# Fitting an antibody to the helices of a bacterial HMA domain

Charged side chains are costly to bury: each gives up water and needs a polar partner in return. That is the problem posed by this site on a bacterial HMA domain-containing protein. One helix carries His16, Arg19, Lys22, Glu23 and Glu24, and another carries Arg53 and Glu60. Between the charges lie small alanines, and beside the helices run loops containing Val28 and Gly63.

Target sequence: MTGTIQYAVPGMHCGHCERAVKEELAAVAGVSAVDVDLETKLVTVSGDALDDRPLRAAIEAAGYDAA

Starting antibody Fv: VH: EVQLQQSGPELVKPGASVKISCKASGYTFTKFAMNWVKQSHGKNLEWIGLILPKLDDTRYNQKFKGKATLTVDKSSRTAYMELLSLTSEDSAVYYCARGRLKLRLGGVWGAGTTVTVSS VL: DIQMTQTTSSLSASLGDRVTISCRASQDVEEILHWYQQKPDGTVNLLIFYADELDSGVPSRFSGSGSGTDYSLTISNLEQEDIATYFCQQSNSNSRTFGGGTKLEIK

Co-folded model of the target and the binder:
């Protein structure tokens, strides 16, 4: 039911980066929570029926690459 | 320069449908969400939804599901919104707005398309 | 949906004044909150993004602040061109919602 997908986003360096990634990921269907760890550069997406392709597209739309 | 050019005003009858366009230029079309916003009576703004052109992913405000359909044509860099089963409550100005992205910024709005529904 | 409330629907001020426009969210929006200016001719401009960042080309007399559920836009040294309606908008949820707007008039 609830799933979690984690992405490495090495280009995130500041709080503004975090907000941009959160904003774009929140727009994707099924997303219920986004956790960003600026120390590890990991983005954890929680939600229902998550699809990798639109999530990666959202990170790209925020201006970053997901490894 | 980023520009969003919206189609001209529409006068339509109740029960009809209308499809309005938003042609984008000056940026990579597939990298930015295109949002649509309704403004009623020159005041209240309501977000209708967005489309992510790369994969045609859409997200709708629940209020507008069944009313609005968002599509894109990537080759012409044009976003479309179709409004179905028009009533007088659909009379409004409709804006397209490119999503804010990246640290290199930009909230860009089209000039709006007036839709008038009259019998 | 997250409701955005701008309790002041209109306000009147003099040239050179400093005004503050308030915006309250029904729940924490984590500073994913933007301010827009709509000129009388209908033109919409982004002023502030992520609560406190000025968009490129926006005069420094505009500033934003706030966190959690409470945000504000401050305009110092009002000029004639600042006659507009100001909207806040949140994007921290699956839905994006606007405040009701605050119409600013210069007396």

All structures and binding effects described here are computed predictions, and none has been measured. Binder residues carry H: for the heavy chain or L: for the light chain, and unprefixed residues belong to the target. Numbering runs sequentially along each chain and follows no antibody scheme. Each step alters the running best, initially the starting design, and is compared with it.

## The light chain around Arg19 and Glu23

Step 1 is H:K31R + L:H34N. H:Lys31, in CDR-H1, only grazes Ala61, while L:His34, in CDR-L1, hydrogen-bonds to Glu23. The variant ranks worse. Its placement on the target is uncertain, so no new contacts can be read. The shorter asparagine may fail to reach Glu23, though either change could be responsible.

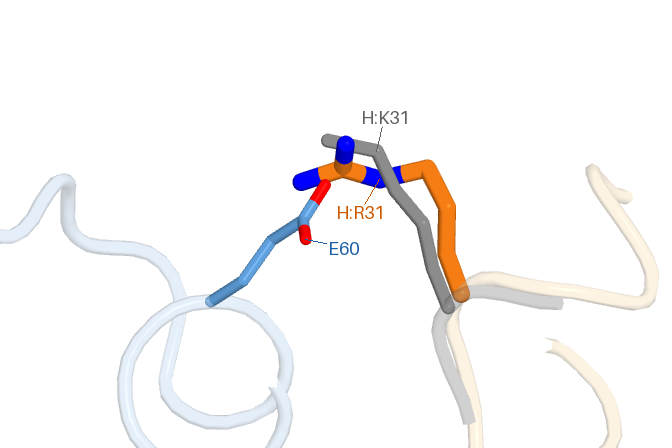
H:K31R near Glu60, overlaid on the earlier pose, with the old side chain gray, the new one orange and target residues blue. Only one of the repeated predictions is pictured each time, with dashes for its possible hydrogen bonds; the text goes by what most predictions agree on, which may be fewer bonds.

Step 2 makes a single change in CDR-L2, L:Y50N. The tyrosine lies against Arg19 and Glu23 and hydrogen-bonds to the latter. Predicted affinity falls, and the model finds no dependable binding arrangement. Asparagine can still donate a hydrogen bond, but it probably lacks the reach and broad surface of the tyrosine ring.

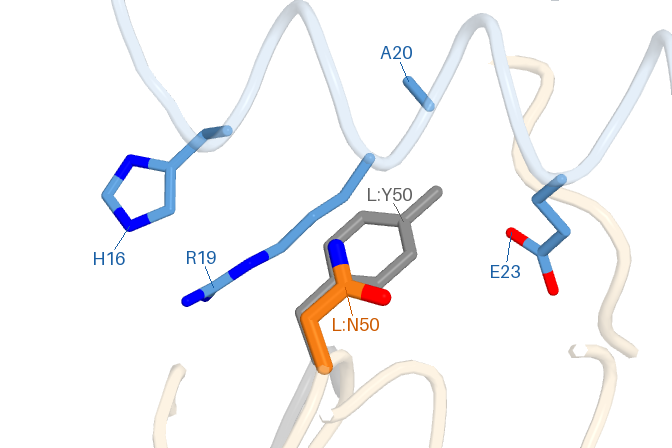
L:Y50N overlaid on the earlier pose, beside His16, Arg19, Ala20 and Glu23.

In step 3, L:E31D + L:S93Y alters a CDR-L1 glutamate resting on Arg19 and a CDR-L3 serine that brushes Ala26. This pair ranks worse, with no reliable geometry to inspect. A shortened acid might lose touch with Arg19, or the bulky tyrosine might crowd the edge of the site.

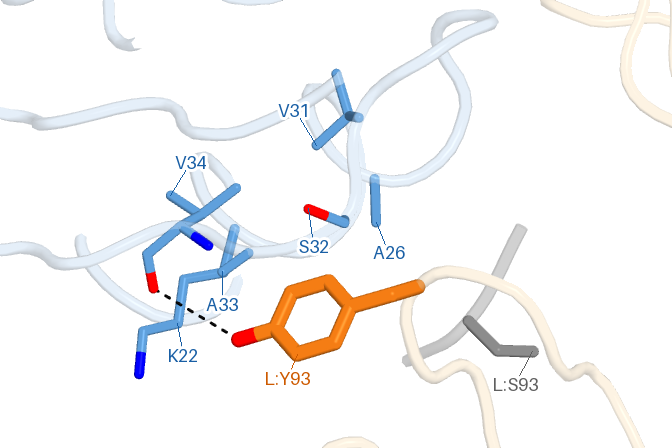
L:S93Y with Lys22, Ala26 and Val31 to Val34.

Step 4 combines L:Y50R + L:N94S. The first replaces the ring on Arg19 and Glu23, and the second an asparagine in faint contact with Ala26, Val28 and Val31. Predicted affinity falls, and the complex is unresolved. Arginine could pair with Glu23 but would also bring positive charge close to Arg19. The serine's share in the result is unknown.

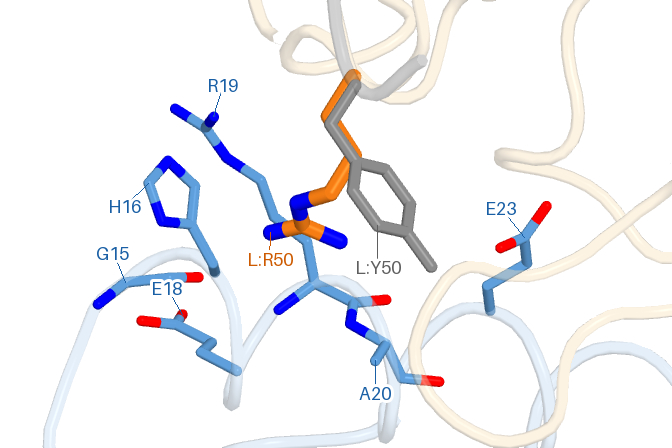
L:Y50R overlaid on the earlier pose, near His16, Arg19 and Glu23.

## The target's loops and the His16 helix

Step 5 tries H:R59Y + H:K102I. H:Arg59, in CDR-H2, leans on Val28, and H:Lys102, in CDR-H3, sits against Gly63. The design ranks worse and cannot be placed with confidence. Two positive charges disappear together, which may matter beside the target's glutamates, but the original contacts offer no clear explanation.

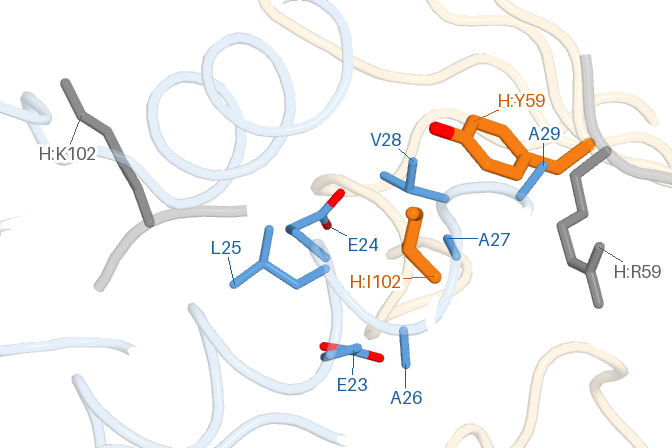
H:R59Y + H:K102I overlaid on the earlier pose, with Glu23 to Ala29 drawn.

Step 6, L:Y50K + L:E53Y, replaces both the tyrosine at Arg19 and Glu23 and a nearby glutamate that touches and hydrogen-bonds to His16. Predicted affinity falls, leaving no trustworthy pose. Like asparagine and arginine, lysine lacks an aromatic ring, a plausible common cause, although losing the His16 partner could also contribute.

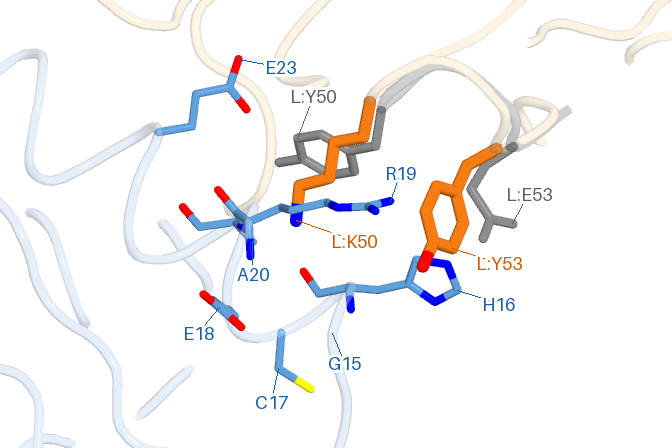
L:Y50K + L:E53Y overlaid on the earlier pose, along Gly15 to Ala20 and Glu23.

Step 7 brings H:K102W + L:N92M, changing the lysine on Gly63 and a CDR-L3 asparagine that skims Ala26. The result ranks worse, and its contacts are too uncertain to describe. Both replacements are hydrophobic and may suit these edges poorly, but neither is tested alone.

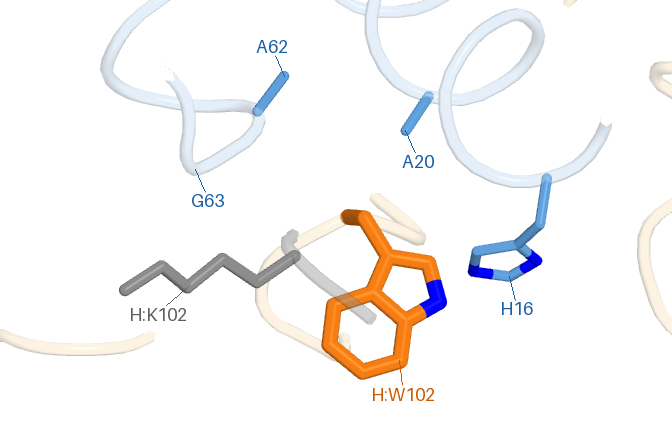
H:K102W with His16, Ala20, Ala62 and Gly63.

Step 8 is L:I32L, at a CDR-L1 residue nestled against Arg19, Lys22 and Glu23. Predicted affinity falls, and no convincing arrangement emerges. Leucine has the same volume as isoleucine but branches one carbon farther out. The fit against the carbon stems of these charged residues therefore seems to depend on shape as well as hydrophobicity.

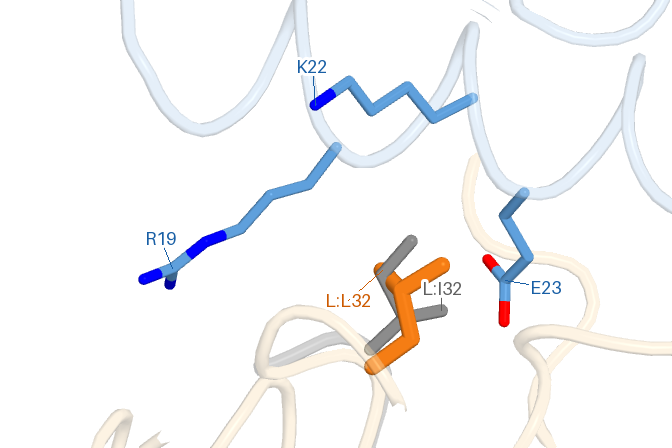
L:I32L beside Arg19, Lys22 and Glu23.

## CDR-H2 between the helices

Step 9 applies H:L52Y + H:R59H to the still unaltered starting design. H:Leu52 has no lasting contact with the target, and H:Arg59 rests on Val28. The variant ranks far better and becomes the running best.

H:Tyr52 now lies on Ala58 and Ala61 while hydrogen-bonding to Glu24, linking the helices. H:His59 covers Ala27 and Val28 and hydrogen-bonds to the Ala29 backbone. Elsewhere, H:Lys102 reaches Tyr64, and L:Asn94 bonds to the backbone of Ala26 and Val28. Alanines leave room for a ring to approach a helix closely, and the compact histidine appears to fit the loop. Both are plausible gains, and this step cannot divide the credit.

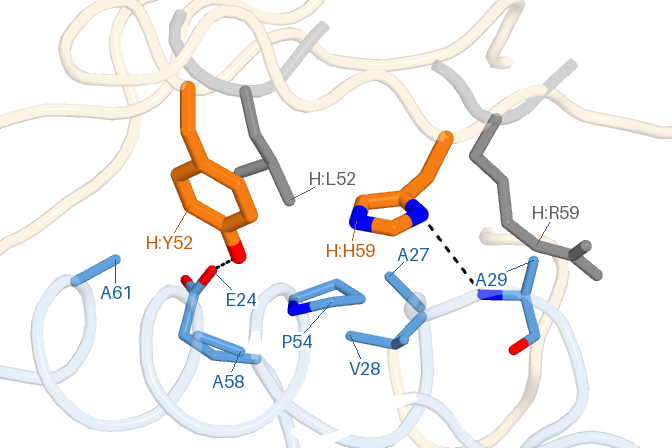
H:L52Y + H:R59H with Glu24, Ala27 to Ala29, Ala58 and Ala61.

## The heavy chain from Arg53 to Gly63

Step 10 changes only H:L101R, where a CDR-H3 leucine lies against Gly63. Predicted affinity rises, and the arginine is carried forward. It keeps the Gly63 contact, while the backbone of neighboring H:Lys102 gains a hydrogen bond to the backbone of Ala62. The change may settle the loop against the helix's C-terminal end, where exposed carbonyls generally welcome positive charge.

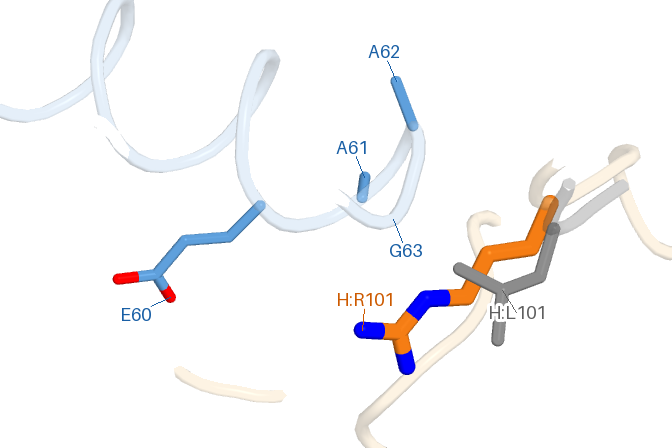
H:L101R beside Glu60, Ala61, Ala62 and Gly63.

Step 11 is H:K102R + L:S91V. The lysine has its backbone bond to Ala62 and touches Gly63 and Tyr64, while the CDR-L3 serine contacts and hydrogen-bonds to Glu23. The pair ranks worse and is dropped.

H:Arg102 retains the lysine's contacts and adds a bond to the Gly63 backbone, and H:Arg101 gains one to the Glu60 backbone. L:Val91 still touches Glu23 but has no hydroxyl to offer it. H:His59 loses its bond to Ala29, and L:Asn94 trades those to Ala26 and Val28 for one to Ala27. The losses apparently outweigh the gains, with the uncompensated Glu23 a reasonable suspect.

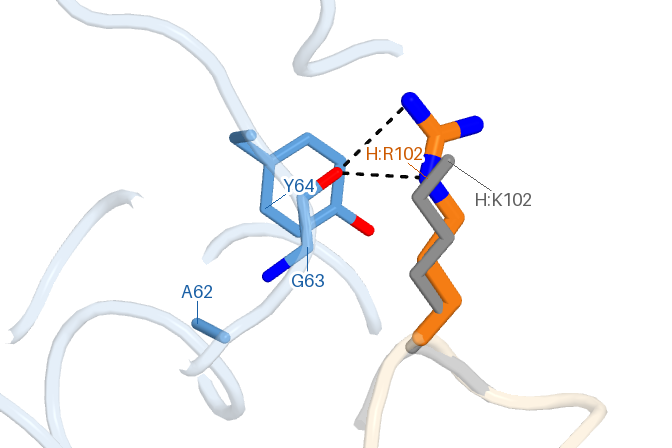
H:K102R with Ala62, Gly63 and Tyr64.

In step 12, H:L55I + H:R100L replaces a CDR-H2 leucine on Arg53 and a CDR-H3 arginine that forms a salt bridge with Glu23. Predicted affinity rises, making this the running best.

H:Ile55 touches Ala57 as well as Arg53, whereas H:Leu100 makes only glancing contact with Glu23, Glu24 and Ala61. H:Tyr52 extends onto Ala57, H:Arg101 bonds to the Glu60 backbone, and H:Asp57 gives up a salt bridge with Arg53 to lie against Pro54. Closer packing may repay the lost charge pairs, especially as Glu23 retains its light-chain partners. Neither change is isolated.

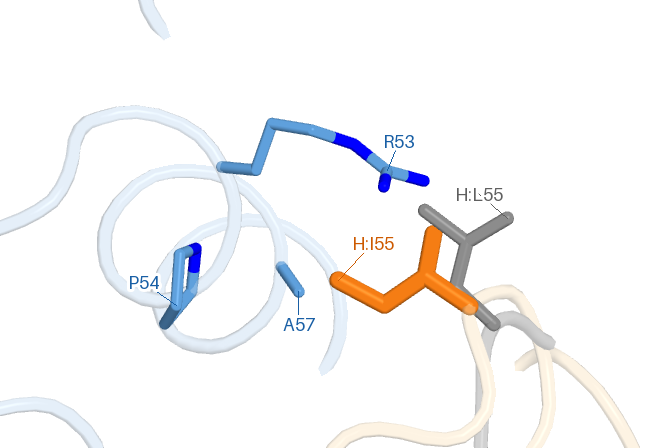
H:L55I against Arg53, Pro54 and Ala57.

## Across both helices and the Val28 loop

Step 13 tests H:R101L + L:Y50P. The arginine sits on Gly63 and bonds to the Glu60 backbone. The tyrosine now spans His16, Arg19, Ala20 and Glu23, still hydrogen-bonding to Glu23. The variant ranks far worse, with no credible placement. It undoes the gain from step 10 and removes the aromatic ring, and proline may also distort CDR-L2, so both changes probably cost something.

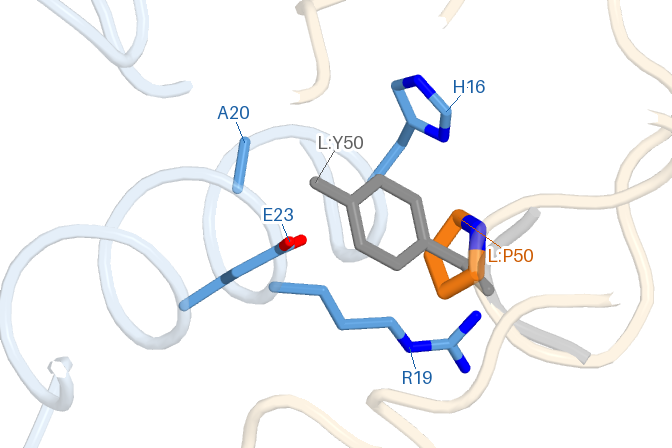
L:Y50P with His16, Arg19, Ala20 and Glu23.

Step 14 pairs H:T28D + H:H59R. The CDR-H1 threonine makes no consistent target contact, while the histidine covers Ala27 and Val28 and bonds to the Ala29 backbone. Predicted affinity falls sharply. H:Asp28 also stays clear of the target. H:Arg59 keeps the packing but bonds to the backbone of Ala27 instead. This points toward histidine's particular geometry, although an indirect effect of the added acid cannot be excluded.

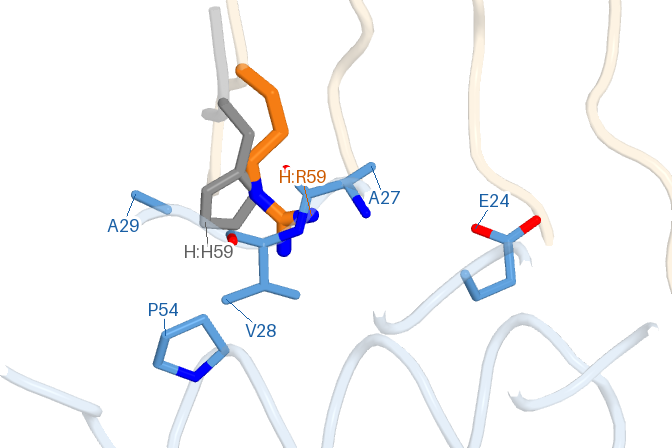
H:H59R with Glu24, Ala27, Val28, Ala29 and Pro54.

Step 15 is H:D57Y, at the CDR-H2 aspartate lying on Pro54. The design ranks about the same, and the running best stands. H:Tyr57 touches Pro54 and Val28 and bonds to the Ala29 backbone, and H:Ile55 gains contact with Pro54. However, H:His59 loses its own hold on Val28 and Ala29. The tyrosine seems mainly to take over work already being done.

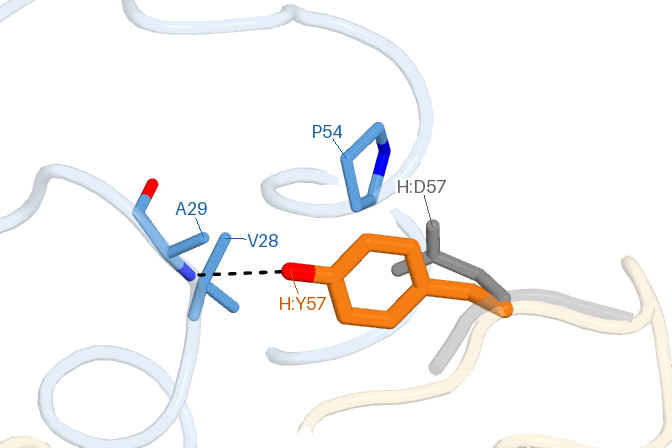
H:D57Y with Val28, Ala29 and Pro54.

## The whole interface

The best design overall comes from step 12. It carries H:L52Y + H:L55I + H:R59H + H:R100L + H:L101R with the original light chain. It ranks far better than the start, and its interface is predicted with confidence.

Final design: VH: EVQLQQSGPELVKPGASVKISCKASGYTFTKFAMNWVKQSHGKNLEWIGLIYPKIDDTHYNQKFKGKATLTVDKSSRTAYMELLSLTSEDSAVYYCARGLRKLRLGGVWGAGTTVTVSS VL: DIQMTQTTSSLSASLGDRVTISCRASQDVEEILHWYQQKPDGTVNLLIFYADELDSGVPSRFSGSGSGTDYSLTISNLEQEDIATYFCQQSNSNSRTFGGGTKLEIK

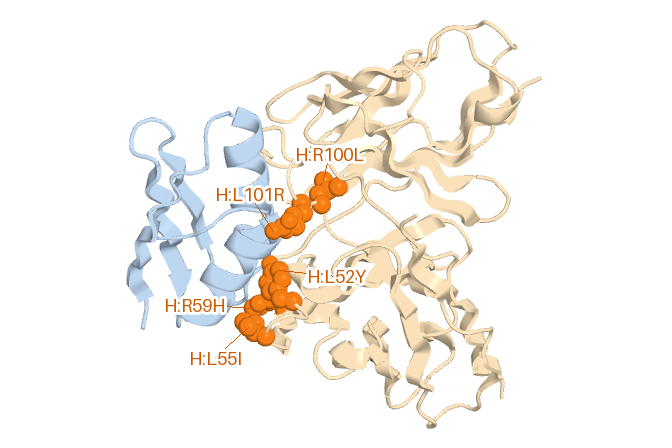
The final complex, with the target pale blue, the binder pale orange and side chains differing from the start as orange spheres.

On the His16 helix, the predictions favor keeping aromatic L:Tyr50 and beta-branched L:Ile32 against the long charged side chains, with L:Tyr50, L:His34 and L:Ser91 hydrogen-bonding to Glu23. Around them, the final model pairs L:Glu30 with Lys22, L:Glu53 with His16 and L:Arg96 with Glu24.

On the other helix, they favor close packing over the alanines by H:Tyr52, which also reaches Glu24, and by H:Ile55. H:Lys54 pairs with Glu60, and positively charged H:Arg101 and H:Lys102 meet the backbone at the helix end. The Val28 loop appears best served by compact hydrogen-bonding side chains, H:His59 and L:Asn94.

The predictions discourage replacing L:Tyr50 with a nonaromatic residue or changing the branching of L:Ile32. Less certainly, since those changes come in pairs, they argue against removing Glu23's light-chain donors, restoring H:Arg59 or making position H:102 hydrophobic. They give no reward for a larger side chain that merely displaces a neighbor, and they tolerate losing a salt bridge when the surrounding fit improves.